Mutations in a nanobody designed against a phage head-tail adaptor

The target is a phage head-tail adaptor from Enterobacterales.

Target sequence: MRAGALRYRIKLYRPVISRDESGTEIVTVDYVTTVWAKAEALSHRKIRTADQQPVIEVQQFTVRPRADITINWLVEHQGRFFTVRTVDRNRPDRAIITTEADVQHDRV

Starting nanobody (VHH), numbered sequentially along the chain: QLQLVESGGGLVQAGGSLRLSCTASGSTNRMGWFRQGPGKEREFVAYINLGSGIKYYADSVKGRFTISRDNAKNTLYLQMNSLKSEDTAVYYCAADVSPSSPEFVWGKGTRVTVSS

Predicted complex (target, then binder):
Amino acid sequence: MRAGALRYRIKLYRPVISRDESGTEIVTVDYVTTVWAKAEALSHRKIRTADQQPVIEVQQFTVRPRADITINWLVEHQGRFFTVRTVDRNRPDRAIITTEADVQHDRV
Amino acid sequence: QLQLVESGGGLVQAGGSLRLSCTASGSTNRMGWFRQGPGKEREFVAYINLGSGIKYYADSVKGRFTISRDNAKNTLYLQMNSLKSEDTAVYYCAADVSPSSPEFVWGKGTRVTVSS
Repeated sequence: MRAGALRYRIKLYRPVISRDESGTEIVTVDYVTTVWAKAEALSHRKIRTADQQPVIEVQQFTVRPRADITINWLVEHQGRFFTVRTVDRNRPDRAIITTEADVQHDRV
Repeated sequence: QLQLVESGGGLVQAGGSLRLSCTASGSTNRMGWFRQGPGKEREFVAYINLGSGIKYYADSVKGRFTISRDNAKNTLYLQMNSLKSEDTAVYYCAADVSPSSPEFVWGKGTRVTVSS
């Protein structure tokens, strides 16, 4: 993969989940590293769900190969957090990370 | 247009405390704090998702900093305890306008200086 395709710096975080005294969920983010990435917004208006049309921003990040990134890691891009949903490592020269923006509406 | 106004910065001795405030001119979806120290990249400090109530903290501030919100006043707070010299930075408030918009708004920042 050519270095010129990776135009954005993104920060990677490992999450640690806990709760405060009131039972509110707290996510502590452990900074891992900053890497160069290709960033592509996917059309989230075209993603169909079983019950409605929520607006979910999906970002796809392409980075050099890494074994450590897993589901629920966080990506910071331009001050916004995105949660890792999949990591595709089928090609040996890259990792393709599909993420969703942290939106107001949570689903279990 | 959403506007964010930070206050509460200042000079404080190591081990001391400060509370930063950020007042929004309108409704917000997500609000948080970032900081930029001298000669350093901007880094994440703390964030709250106002819909879910989930709070996010950088590991470097966990246990020392507490984020909270007064919904009636549209004001986000950052309580900073046990301050260290490495906490010296300009602290920026940031917020989303709506869940469906990618637009982020940044405040102008409030300076925190922690002396030894």

All structures and binding outcomes described here are predictions, with no affinity measurements behind them.

The first candidate, Tyr47Lys + Ile54Phe, is a much poorer predicted binder than the starting nanobody, which serves as the baseline. In the baseline, binder Tyr47 lies against target Phe81 and binder Ile54 against target Glu25. The candidate has no reliable bound pose, so its contacts are unknown. Lysine would put a charge beside an aromatic ring, and phenylalanine may be too bulky for position 54. Either could be responsible.

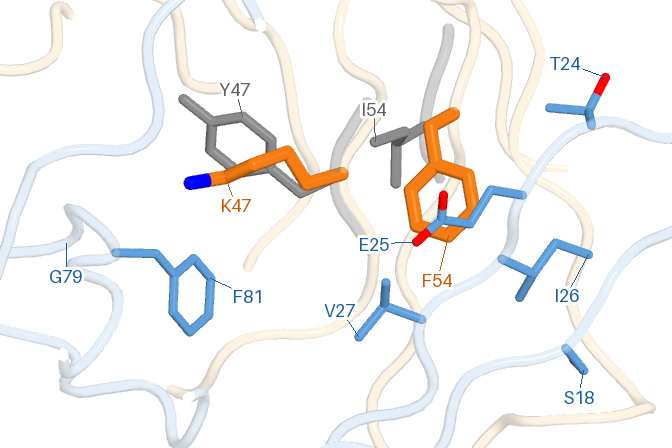
Tyr47Lys + Ile54Phe on the baseline pose, with old side chains in gray, new ones in orange and target residues, including Glu25 and Phe81, in blue. The close-ups each come from a single predicted structure, whose polar contacts are dashed; the text goes by what most predictions agree on, which may be fewer bonds.

Ile54Phe + Tyr56Asn also gives a much poorer predicted binder. Binder Tyr56 normally covers target Val27 and Leu74, a hydrophobic patch that a short, polar asparagine would probably leave exposed. The complex cannot be modelled with confidence, and the phenylalanine beside target Glu25 may share the blame.

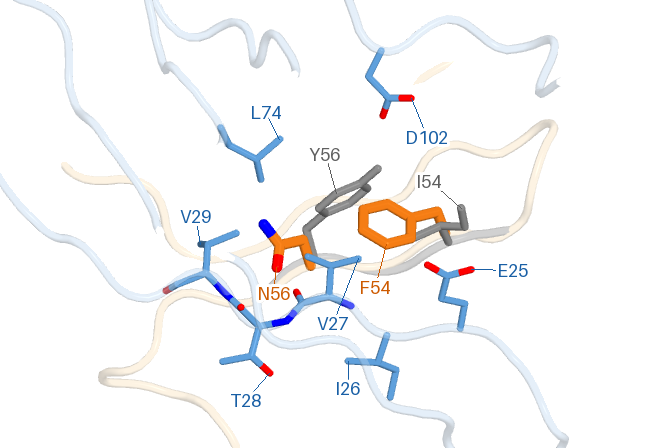
Ile54Phe + Tyr56Asn on the baseline pose, near target Glu25, Val27 and Leu74.

With Asn29Leu + Tyr56Ile, the nanobody is again a far poorer predicted binder, and its placement is uncertain. Leucine replaces a polar binder residue that rests against target Gln104. Isoleucine keeps position 56 hydrophobic, so if that mutation causes the loss, target Val27 and Leu74 may need the reach or flat shape of tyrosine.

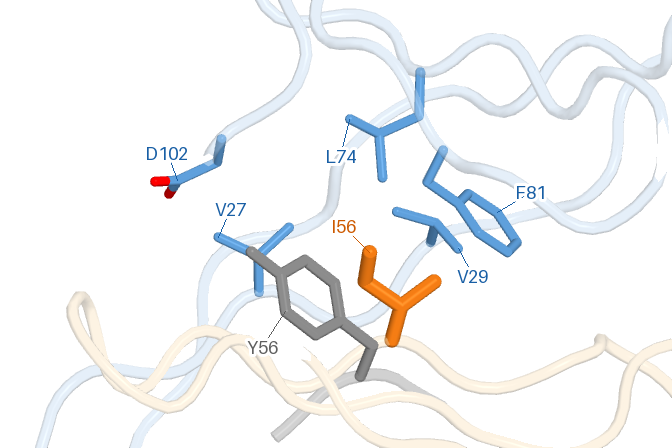
Tyr56Ile with target Val27, Val29, Leu74, Phe81 and Asp102.

Tyr56Trp + Phe104Asp is a much poorer predicted binder. Binder Phe104 lies against target Arg80 in the baseline. Aspartate could in principle pair with that arginine, but it gives up a broad nonpolar surface, while tryptophan may crowd target Val27 and Leu74. No dependable pose emerges to test either idea.

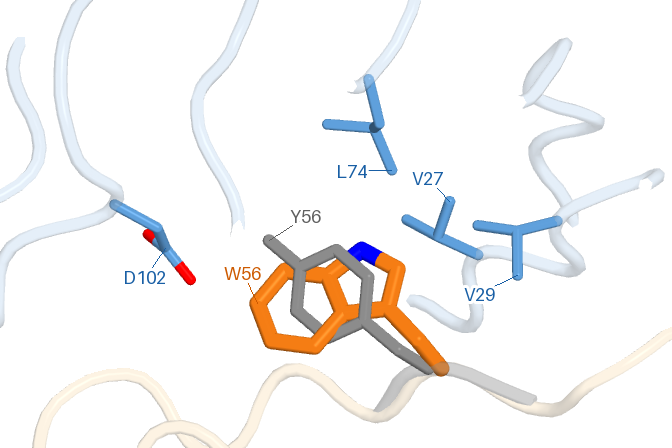
Tyr56Trp on the baseline pose, near target Val27, Val29 and Leu74.

The candidate carrying Ser52Ile + Pro102Leu is a far poorer predicted binder and cannot be placed reliably on the target. Binder Ser52 has no lasting target contact in the baseline, and binder Pro102 only grazes target Glu57 and Arg80, so the contacts do not explain the loss. A change in loop shape is one possibility.

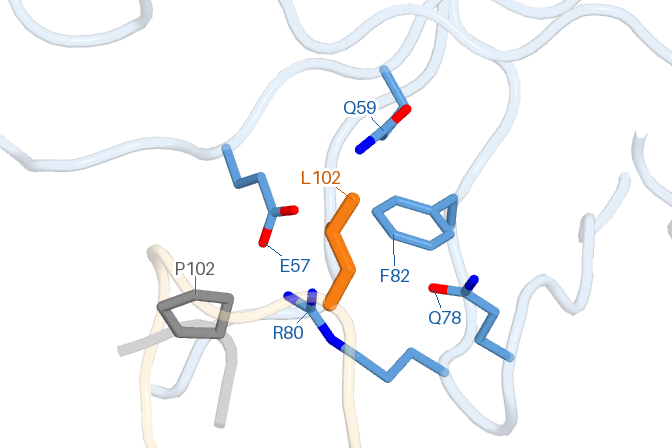
Pro102Leu on the baseline pose, near target Glu57, Gln78 and Arg80.

Arg30Lys + Tyr56Asn yields a much poorer predicted binder with no settled pose. Binder Arg30 lies against target Asp102 and hydrogen-bonds to its backbone, but also sits near the like charge of target Arg80. Lysine would keep that repulsion and might lose the bond. Asparagine again removes the ring that covers target Val27 and Leu74.

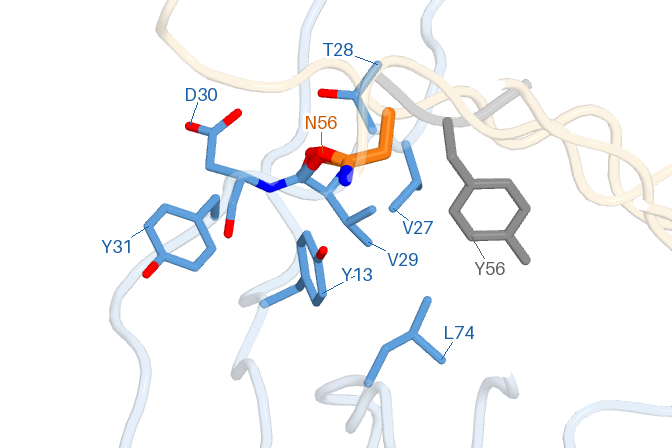
Tyr56Asn with target Tyr13, Val27, Val29 and Leu74.

Ser52Asp + Lys55Arg is a poorer predicted binder, though by a smaller margin than the preceding candidates. Binder Lys55 forms backbone hydrogen bonds with target Glu25 and Val27, as neighboring strands do in a sheet. Arginine could keep these bonds, and binder Ser52 has no steady contact to lose. With the new pose uncertain, the contacts leave the decline unexplained.

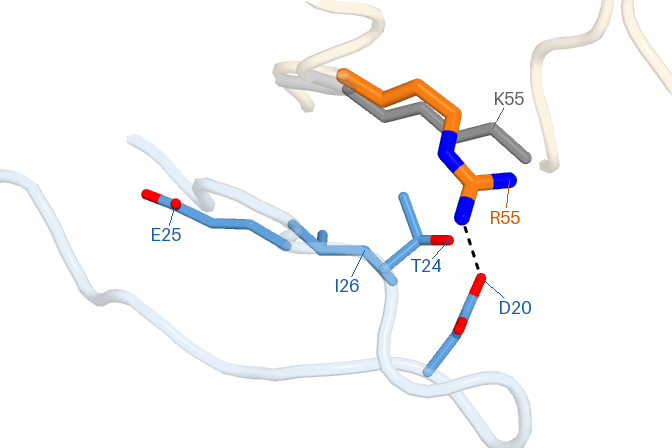
Lys55Arg with target Asp20, Thr24, Glu25 and Ile26.

Combining Ser52Gln + Ile54Tyr likewise makes a poorer predicted binder. No trustworthy complex results, but the compact isoleucine beside target Glu25 has once more given way to an aromatic ring. Side chains that branch at the beta carbon, as isoleucine does, favor an extended backbone, which may matter next to the paired strands.

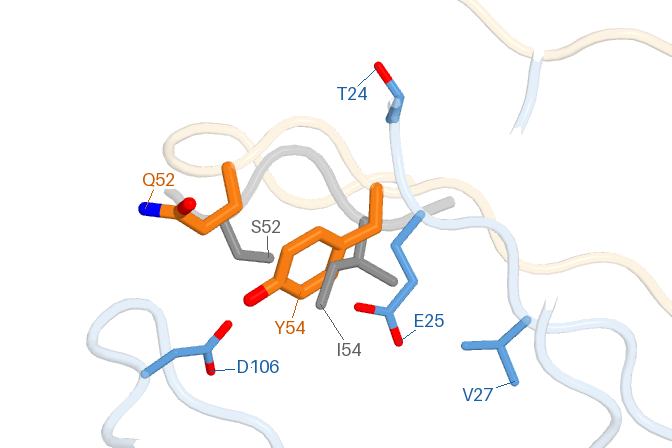
Ser52Gln + Ile54Tyr on the baseline pose, near target Thr24, Glu25 and Val27.

Asn49Asp + Tyr56Trp is a much poorer predicted binder, without a well-defined pose. Binder Asn49 hydrogen-bonds to target Asp102 in the baseline. Aspartate lacks the amide donor and would bring like charges together, a plausible penalty on top of any caused by tryptophan at position 56.

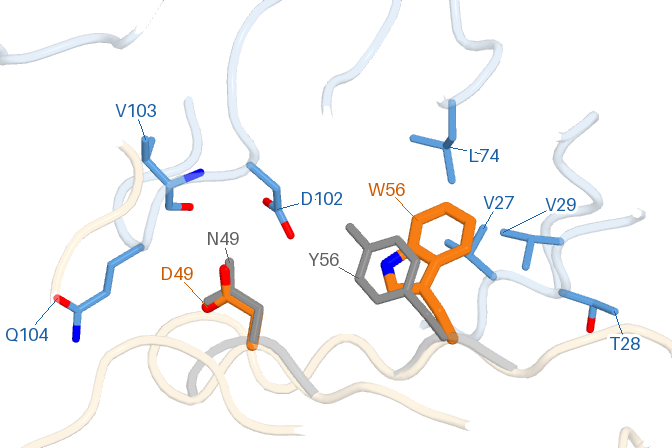
Asn49Asp + Tyr56Trp on the baseline pose, near target Val27, Leu74 and Asp102.

Asn29Tyr + Tyr56Trp produces a far poorer predicted binder whose contacts cannot be assigned. Both mutations enlarge interface residues, one beside target Gln104 and the other over target Val27 and Leu74. Tyr56Trp has now fared badly with three different partners, which suggests that the larger ring fits poorly, although it has not been tested alone.

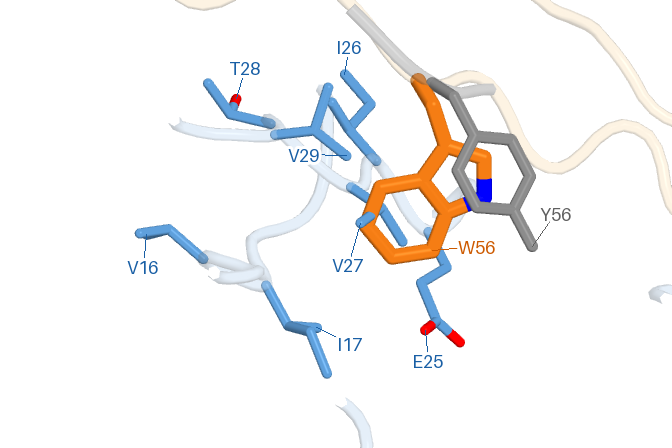
Tyr56Trp on the baseline pose, near target Glu25, Ile26, Val27 and Val29.

With Asn49Ser + Lys55Arg, the result is a poorer predicted binder, and the starting nanobody remains the baseline. Serine may be too short to keep the hydrogen bond from binder position 49 to target Asp102. Lys55Arg is common to two losing candidates and may carry its own cost, but the pose is too uncertain to tell.

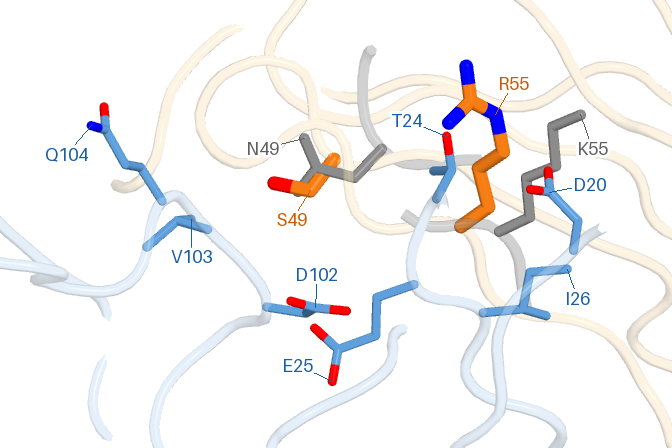
Asn49Ser + Lys55Arg with target Thr24, Glu25, Ile26 and Asp102.

Pro102Phe + Glu103Gly is a better predicted binder and becomes the baseline. Binder Phe102 makes no lasting contact where proline grazed target Glu57 and Arg80, while binder Gly103 brushes target Arg80 where glutamate had no steady partner. These small changes do not explain the gain. Removing a proline and adding a glycine may free the binder's third antigen-binding loop to settle more favorably.

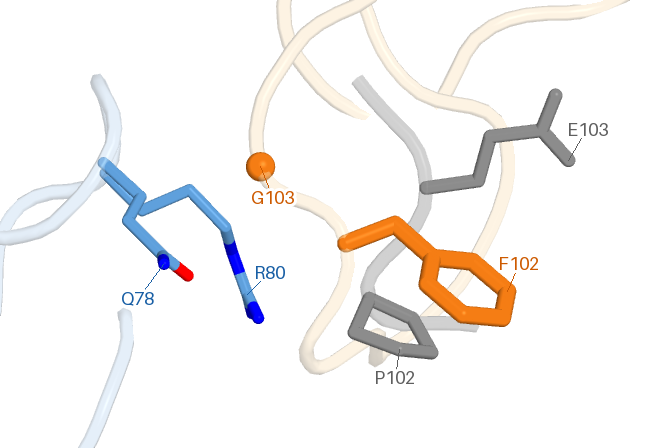
Pro102Phe + Glu103Gly near target Gln78 and Arg80, with the previous binder laid onto the new pose.

On this new baseline, Ile54Val + Phe104Met gives a much better predicted binder, and both mutations are carried forward. Binder Ile54 touches target Glu25 and Gln104 before the change, and the smaller, still beta-branched valine keeps only Glu25. Binder Met104 lies against target Gly79 and Arg80, as phenylalanine does in the baseline. Neither position gains a partner, so the benefit may come from fit, with flexible methionine perhaps following the target surface better than a rigid ring. The two contributions cannot be separated.

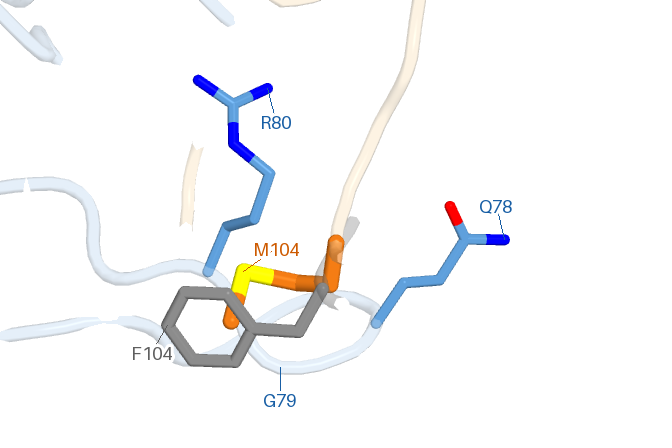
Phe104Met with target Gln78, Gly79 and Arg80.

Arg30Gly + Val54Thr is a better predicted binder and replaces the baseline in turn. By this stage binder Arg30 only skims target Phe81, Ala101, Asp102 and Val103, so little is given up when glycine makes no steady contact. Binder Thr54 keeps valine's shape and its packing against target Glu25, and adds a hydrogen bond to that residue. Binder Tyr56 also gains contact with target Asp102. The new bond and the removal of a bulky, loosely engaged charge could each contribute.

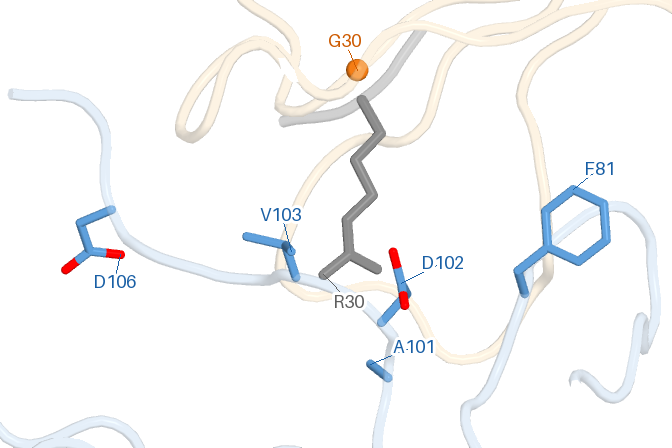
Arg30Gly with target Phe81, Ala101, Asp102 and Val103.

Thr54His + Met104Trp makes a much poorer predicted binder, with no credible pose, and is not retained. Histidine removes the branched, hydroxyl-bearing side chain that meets target Glu25. In the current baseline, binder Met104 rests against target Gly79 and Arg80 while its backbone hydrogen-bonds to that of target Gln78. A bulky tryptophan might prevent so close an approach.

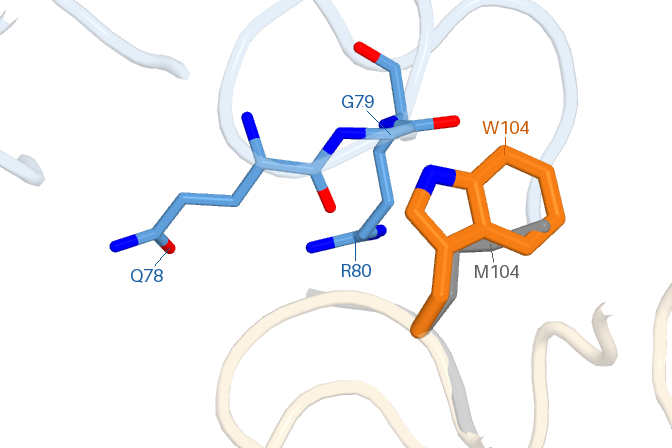
Met104Trp on the baseline pose, near target Gln78, Gly79 and Arg80.

Ser52Val + Met104Trp is also a far poorer predicted binder that cannot be positioned with confidence. Binder Thr54 is intact here, which strengthens the suspicion that tryptophan fits badly against target Gly79 and Arg80. Valine may contribute too, since every candidate that replaces binder Ser52 loses ground despite that residue's lack of steady target contact.

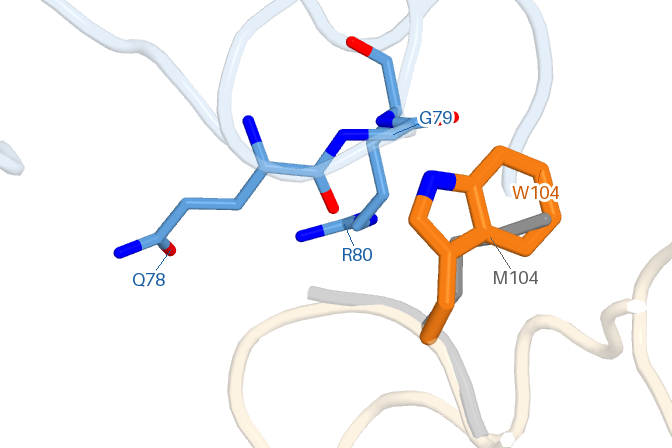
Met104Trp laid onto the baseline pose beside target Gln78, Gly79 and Arg80.

The best design overall carries Arg30Gly + Ile54Thr + Pro102Phe + Glu103Gly + Phe104Met. It is a much better predicted binder than the starting nanobody, and its interface is modelled with confidence.

Final sequence: QLQLVESGGGLVQAGGSLRLSCTASGSTNGMGWFRQGPGKEREFVAYINLGSGTKYYADSVKGRFTISRDNAKNTLYLQMNSLKSEDTAVYYCAADVSPSSFGMVWGKGTRVTVSS

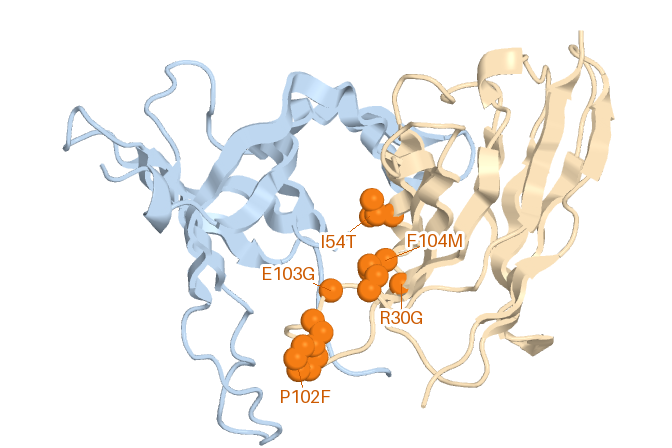
The final complex, with the target in pale blue, the binder in pale orange and the side chains that differ from the start as orange spheres.

The predictions favor a binder that pairs with the target strand from Glu25 to Val29 through the backbones of binder Lys55, Tyr57 and Asp59. Beside this pairing, they favor a small beta-branched residue at binder position 54, where threonine can hydrogen-bond to target Glu25. They also favor tyrosine at binder position 56, which covers target Val27 and hydrogen-bonds to target Asp102 in the final model. Binder Phe44 supplies aromatic packing against target Val29 and Phe81, and binder Phe34 against target Gly79, although neither position is varied.

A second patch centers on target Gln78, Gly79 and Arg80, where the predictions favor a flexible, nonpolar methionine at binder position 104, preceded by Phe102 and Gly103. Acidic side chains complete the modelled interface, with salt bridges from binder Asp96 to target Arg80 and from binder Glu41 to target Arg9. Binder position 30 does not appear to need its arginine.

On the binder, the predictions argue against rings at position 54, replacement of Tyr56, and tryptophan or aspartate at position 104. They also suggest keeping Asn49, Ser52 and Lys55. Because every candidate changes two residues at once, each of these preferences is an inference from paired mutations.